# Designing a minibinder against the ELMO domain

The target is the ELMO domain of human ELMO domain-containing protein 2.

Target sequence: QHEELLMKLWNLLMPTKKLNARISKQWAEIGFQGDDPKTDFRGMGILGLINLVYFSENYTSEAHQILSRSNHPKLGYSYAIVGINLTEMAYSLLKSEALKFHLYNLVPGIPTMEHFHQFYCYLVYEFDKFWFEEEPESIMYFNLYREKFHEKIKGLL

Starting binder sequence: SGEILRLLFAFMSAPPPYKRELAKLVLQLSLYRPEDRERAIRETRRILDEFRRNPGDPKRQKELAEELIKFLEEERRKVKAAEQ

Predicted structure:
Amino acid sequence: QHEELLMKLWNLLMPTKKLNARISKQWAEIGFQGDDPKTDFRGMGILGLINLVYFSENYTSEAHQILSRSNHPKLGYSYAIVGINLTEMAYSLLKSEALKFHLYNLVPGIPTMEHFHQFYCYLVYEFDKFWFEEEPESIMYFNLYREKFHEKIKGLL
Amino acid sequence: SGEILRLLFAFMSAPPPYKRELAKLVLQLSLYRPEDRERAIRETRRILDEFRRNPGDPKRQKELAEELIKFLEEERRKVKAAEQ
């Protein structure tokens, strides 16, 4: 199942480029760190991959635009790694009372996993905007800016 | 601000034919310049308020959803044209 979703992710993000092998340096082109994306998902497991596929499938043009921006020579970031971090952030916020109350106040009915996936998509858009507005000196500051972004999102909830 | 998230969740209750398109168009506002975003949010909120005033009227809600999609598609076209 992970394998099917990984191949779907590649094909959605890189429709004109063939992946040479399941273990490949090509995965860095969509922002994974190693040759085997499974090692990047850590504690989020398949949920991180599901969110990456969800955004790429439901917002394909926008995913291509954001992937392209993530490859900016100065202000770039690791697209897939950031997506996994945003899944962790969304999950952390879901466990907190802030997101739960936000969902109950805004959703006329029972919140579903689709609301979680859409919240992830919102975070992808907002993080990309935030990162480029902040103009970090380098990707070495990712952890600092991730925490600033997390606090910003908490303040919006 | 968090207004885009509020709009996103409000329109996830829209009828299935419109839900995904409205979500897509609303999320795209995050990428607009502030003045374009603010203008689009104002009109979106106006239509949302009218949507809320008609909770038991599926025909009116359909009309409002179609009106909003048409508006947001036109705003996207204006923003895209200006980028070229």

All structures and binding outcomes here come from prediction, not from measurement.

1. The predicted effect of L27F on affinity is detrimental. In the starting design, L27 on the binder's second helix rests against target Y59, Y122 and Y125. With phenylalanine there, the binder cannot be placed reliably on the target, perhaps because a larger, rigid ring fits poorly among the tyrosines. The starting design remains the best so far.

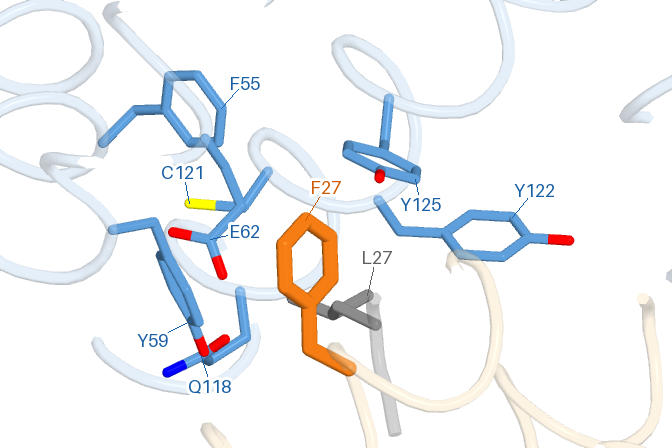
L27F near target Y59, Y122 and Y125, with the old side chain in gray, the new one in orange and target residues in blue. Each close-up shows one of several predicted models, with close polar atoms joined by dashes; some don't hold up in repeat predictions, and the text doesn't count them.

2. For the S30I variant, predicted affinity improves greatly. The serine, on helix 2, touches target Y125 and hydrogen-bonds to E126. Isoleucine gives up that bond but packs against target Y122, Y125, E126 and K129. Covering the rings and the carbon stems of the charged residues is probably worth more than the hydrogen bond. S30I is carried forward.

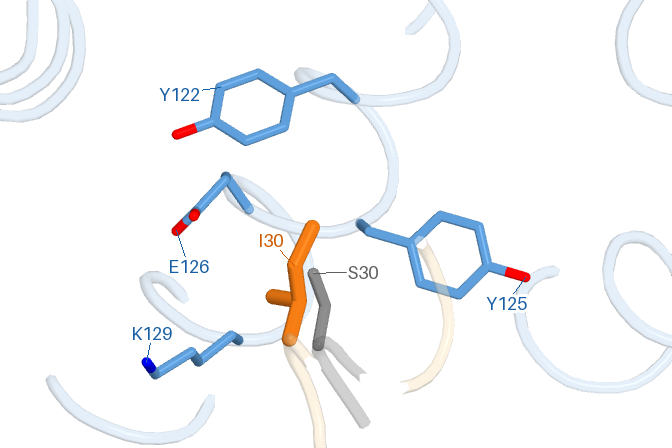
S30I with target Y122, Y125, E126 and K129.

3. With Q28H and L31Q together on helix 2, modelled binding goes up slightly. Histidine keeps the hydrogen bond to target E62 and also lies against that residue. Glutamine at binder position 31 still meets target Y125 but loses the leucine's contact with K129. Neither substitution can be credited alone, and both are kept.

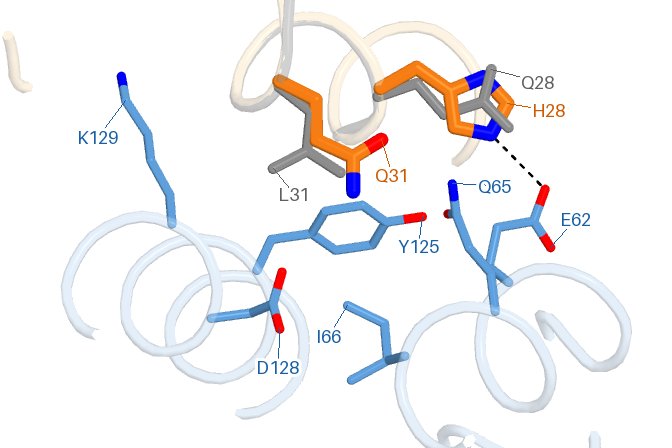
Q28H and L31Q with target E62, Q65, Y125 and K129.

4. In the predictions, K19M with I30V appears to compromise binding severely. No reliable pose emerges, so only the old helix 2 contacts offer clues. Methionine cannot form the lysine's salt bridge to target E114, and valine has less surface than isoleucine to lay against the target's Y122 and Y125. Either loss could matter, and both substitutions are dropped.

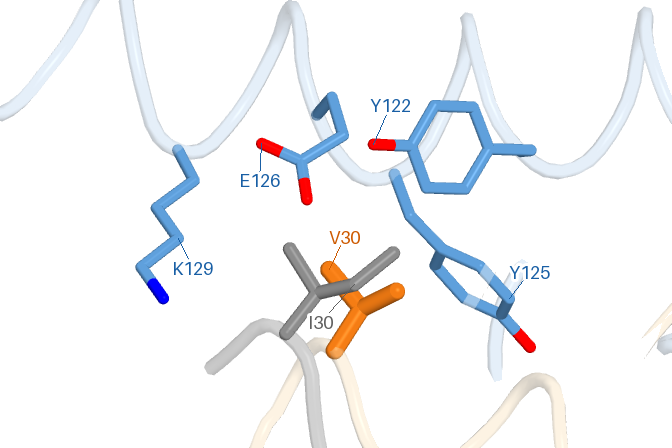
The I30V substitution of this pair, with target Y122, Y125, E126 and K129.

5. No effect on affinity is expected from R6L. Arginine and leucine at this helix 1 position both lean on target L106, which suggests that the contact needs only a stretch of hydrocarbon and not the charge. The best design so far keeps R6.

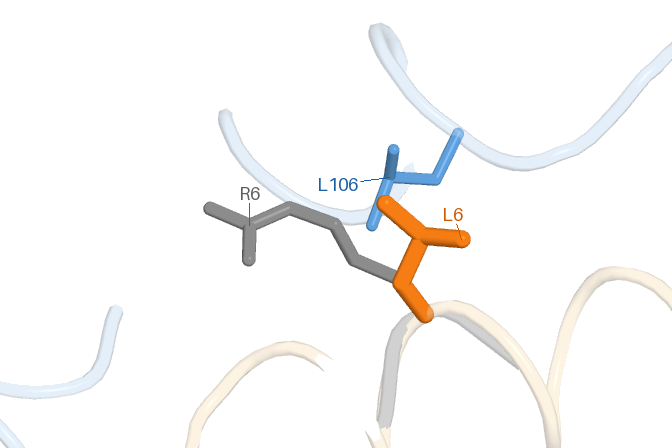
R6L beside target L106.

6. For the A23N variant, computed affinity improves. The alanine on helix 2 only grazes target Y59 and Q118, whereas asparagine reaches far enough to pack against Y59. Binder Q31 also gains a hydrogen bond to target Q65. The larger side chain may fill a gap while remaining comfortable in water. A23N is carried forward.

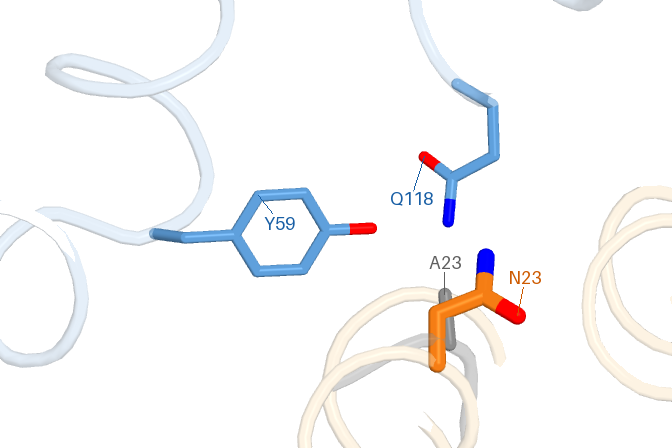
A23N with target Y59 and Q118.

7. With F71Y, predicted binding stays put. Neither ring at this helix 4 position makes lasting contact with the target, so the added hydroxyl probably has nothing to offer the interface. The binder keeps F71.

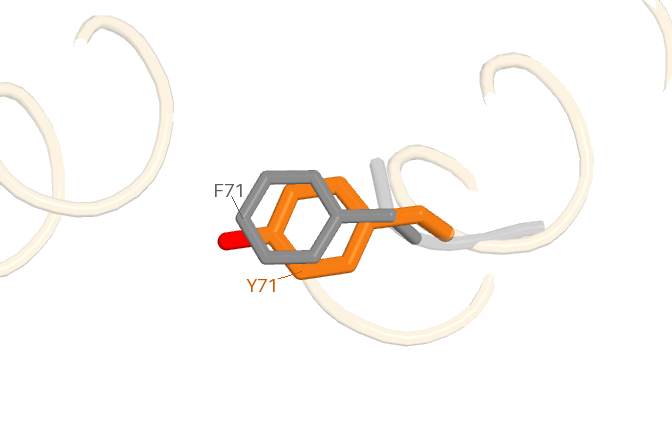
F71Y, with no target residue close enough to draw.

8. In the model, L27E appears to weaken binding sharply. In the best design so far, the leucine sits among target Y59, C121, Y122 and Y125, while the glutamate variant has no trustworthy pose. Burying a charge in this largely nonpolar patch is likely to be costly. Together with L27F, this suggests that both shape and hydrophobicity matter, and L27 stays.

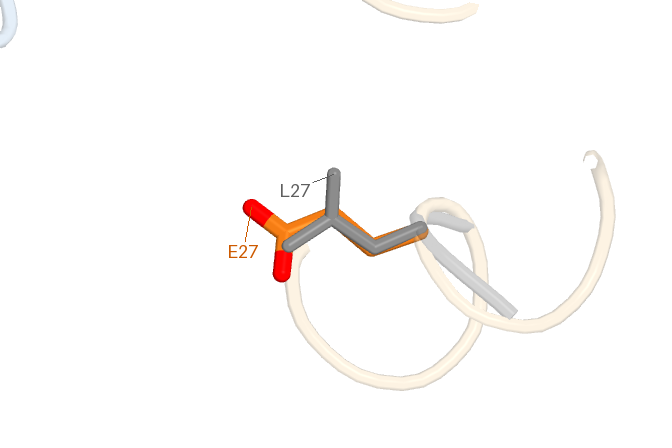
L27E, with the previous binder overlaid on the variant's pose and no target residue drawn.

9. The expected effect of H28F on affinity is unfavorable. Histidine both touches and hydrogen-bonds to target E62, while phenylalanine loses these contacts and merely brushes Y125. Binder K24, L27 and Q31 also lose contacts. Since glutamine makes the same hydrogen bond as histidine, this position seems to need a donor more than a ring. H28 is retained.

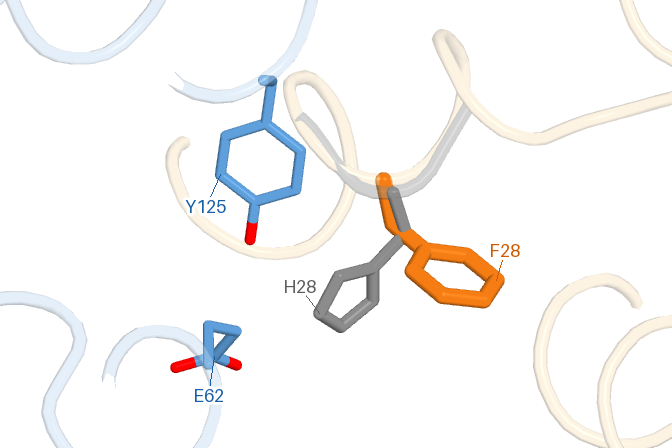
H28F with target E62 and Y125.

10. For the T44A variant, predicted affinity improves slightly. Neither residue at this helix 3 position has a steady contact with the target, and the only contact change is the loss of the hydrogen bond from binder Q31 to target Q65. The contacts do not explain the gain. T44A is carried forward.

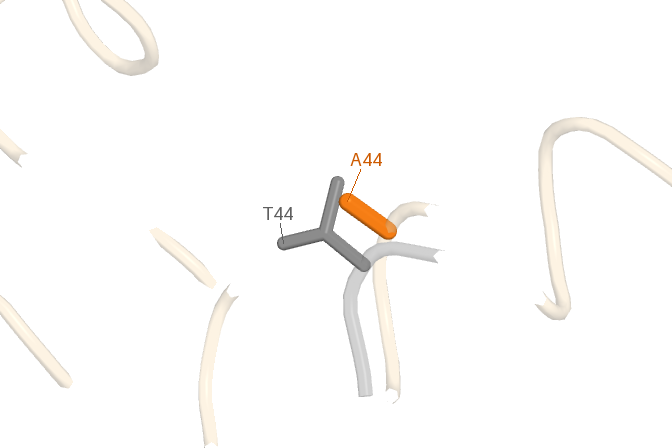
T44A, with no target residue near enough to show.

11. With I4M, computed binding goes down. Isoleucine on helix 1 packs against target Y122, which methionine only skims. Both are hydrophobic, so the difference may lie in shape: a branched side chain presents a firmer surface to the ring than a long, flexible one. I4 stays.

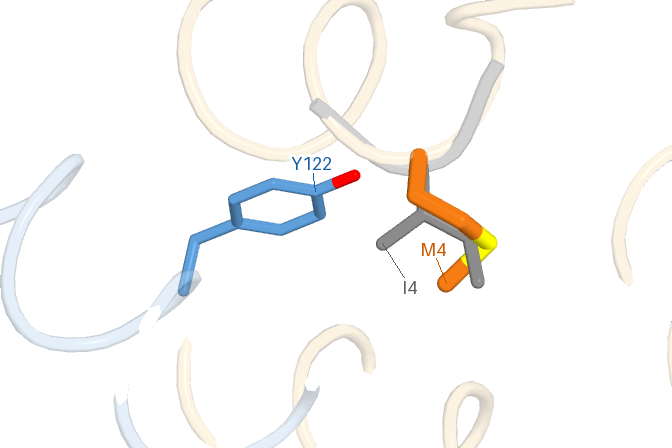
I4M beside target Y122.

12. By prediction, A10S appears to be neutral. The alanine on helix 1 has no consistent partner on the target, and serine comes only into light contact with target L106. The position is probably too peripheral for so small a change to matter. A10 is retained.

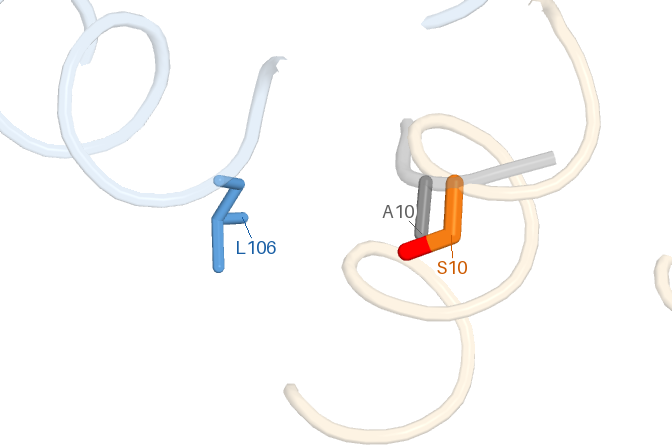
A10S beside target L106.

13. The modelled effect of K24Q with I30V on affinity is strongly detrimental. On helix 2, glutamine keeps the lysine's contacts with target Y59 and E62, but has no positive charge to complement the glutamate. Valine trades packing against target K129 for a backbone hydrogen bond to it. The salt bridge from binder K19 to target E114 also disappears. I30V is shared with variant 4, which makes it a suspect, but neither variant isolates it. Both substitutions are dropped.

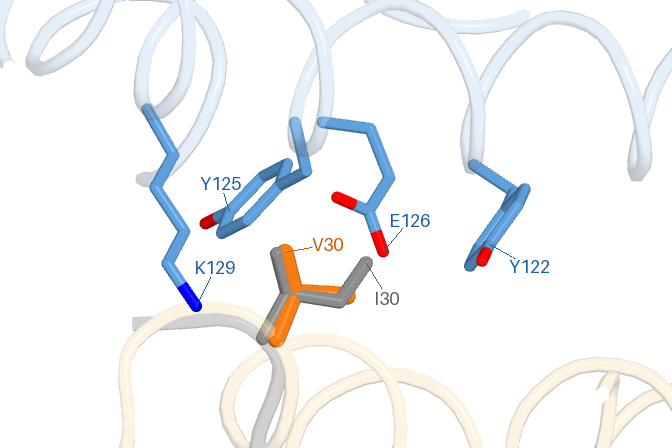
I30V in the variant that also carries K24Q, with target Y122, Y125, E126 and K129.

14. For the variant with I30S and Q31L, predicted affinity declines steeply. Both substitutions restore starting residues. Serine hydrogen-bonds to target E126 and, through the backbone, to K129, but its packing shrinks to Y125 alone. Leucine touches target Y125 as glutamine does. Given variant 2, losing the isoleucine is the likelier cause, and the binder keeps I30 and Q31.

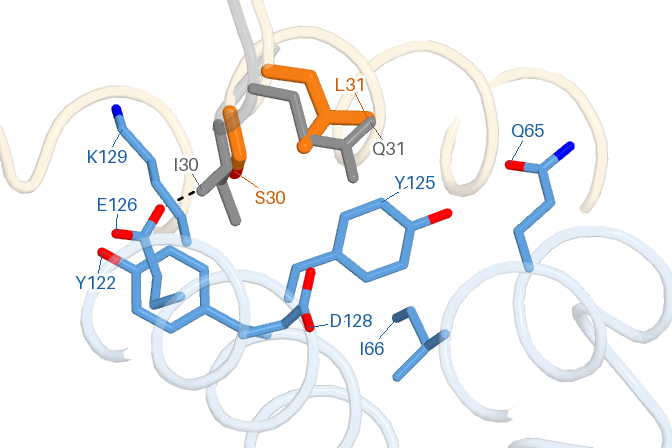
I30S and Q31L with target Q65, Y122, Y125, E126 and K129.

15. With M12N, binding is expected to go down. Methionine on helix 1 lies across target E114, H115 and Q118. Asparagine hydrogen-bonds to H115 and Q118 but packs only against H115. Polar groups must shed water to bond with each other, so the new bonds probably do not repay the lost packing. M12 stays.

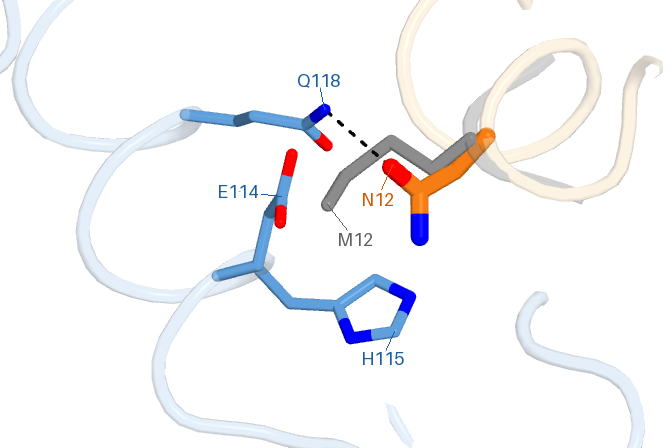
M12N with target E114, H115 and Q118.

16. In the predictions, R20Y appears to boost binding. The arginine on helix 2 touches and hydrogen-bonds to target N58. Tyrosine loses that bond, but lies against both N58 and Y59 and hydrogen-bonds to target E114. A broad ring with a polar tip seems well suited to this mixed surface. R20Y is carried forward.

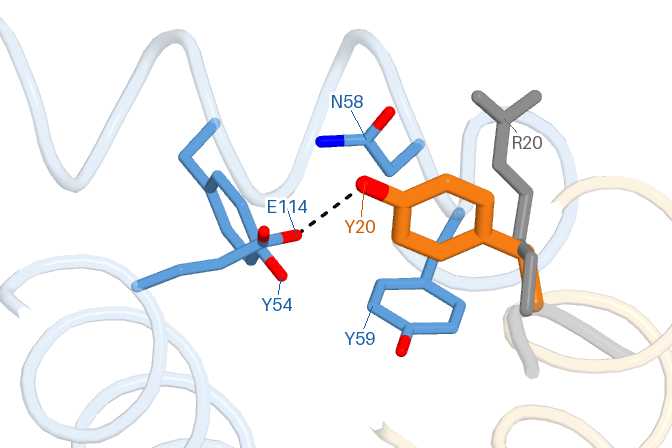
R20Y with target Y54, N58, Y59 and E114.

17. The computed effect of Y20L on affinity is detrimental. Leucine still packs against target N58 and Y59 but cannot hydrogen-bond to E114. Binder N23 also loses contact with target Y59, and binder L8 with target Q118. Packing alone appears insufficient to match tyrosine, although its ring and hydroxyl are removed together here. Y20 stays.

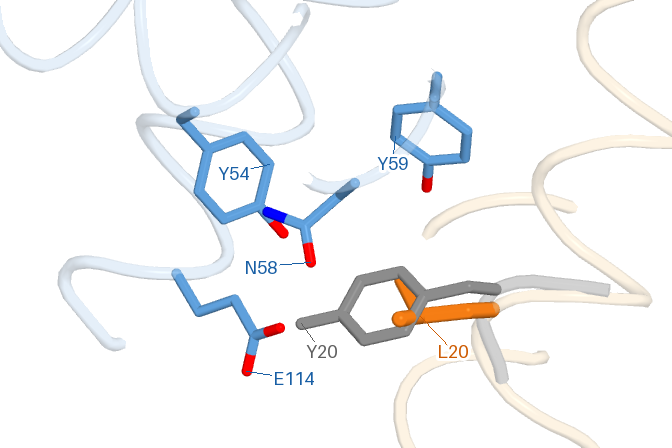
Y20L with target Y54, N58, Y59 and E114.

The best design overall is variant 16, which carries R20Y, A23N, Q28H, S30I, L31Q and T44A. It is predicted to bind far better than the starting design, with a confidently modelled interface.

Final binder sequence: SGEILRLLFAFMSAPPPYKYELNKLVLHLIQYRPEDRERAIREARRILDEFRRNPGDPKRQKELAEELIKFLEEERRKVKAAEQ

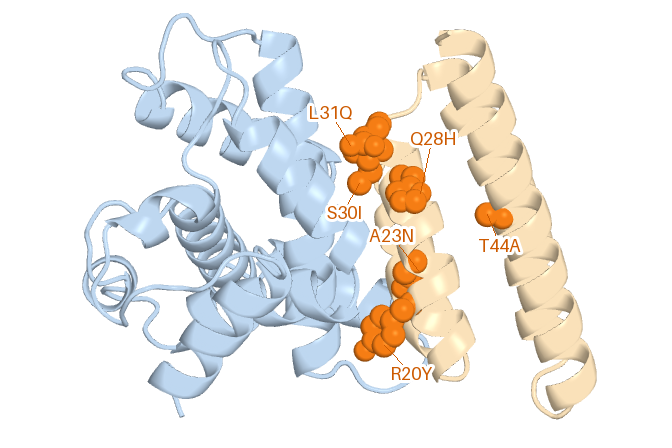
The whole final complex, with the target in pale blue, the binder in pale orange and side chains that differ from the start as orange spheres.

The predictions favor a binder whose first two helices pack closely against the target's tyrosine-rich surface. On helix 2, they call for leucine at position 27, among target Y59, C121 and Y125, and isoleucine at 30, across target Y122, Y125, E126 and K129. Around these, they favor side chains that pack while offering a polar group: tyrosine at 20 reaching target E114, asparagine at 23 against target Y59, and a hydrogen-bond donor at 28 for target E62. Binder K19 and K24 face target glutamates and are prudent to keep, though neither is changed alone.

On helix 1, the predictions favor branched isoleucine at position 4 against target Y122, and long methionine at 12 across target E114, H115 and Q118. Binder L5, L8 and F9 add packing but are untested. The changes to avoid are a bulky ring or a negative charge at 27, a purely nonpolar side chain at 20 or 28, methionine at 4, and short polar residues that trade packing for hydrogen bonds at 12 or 30.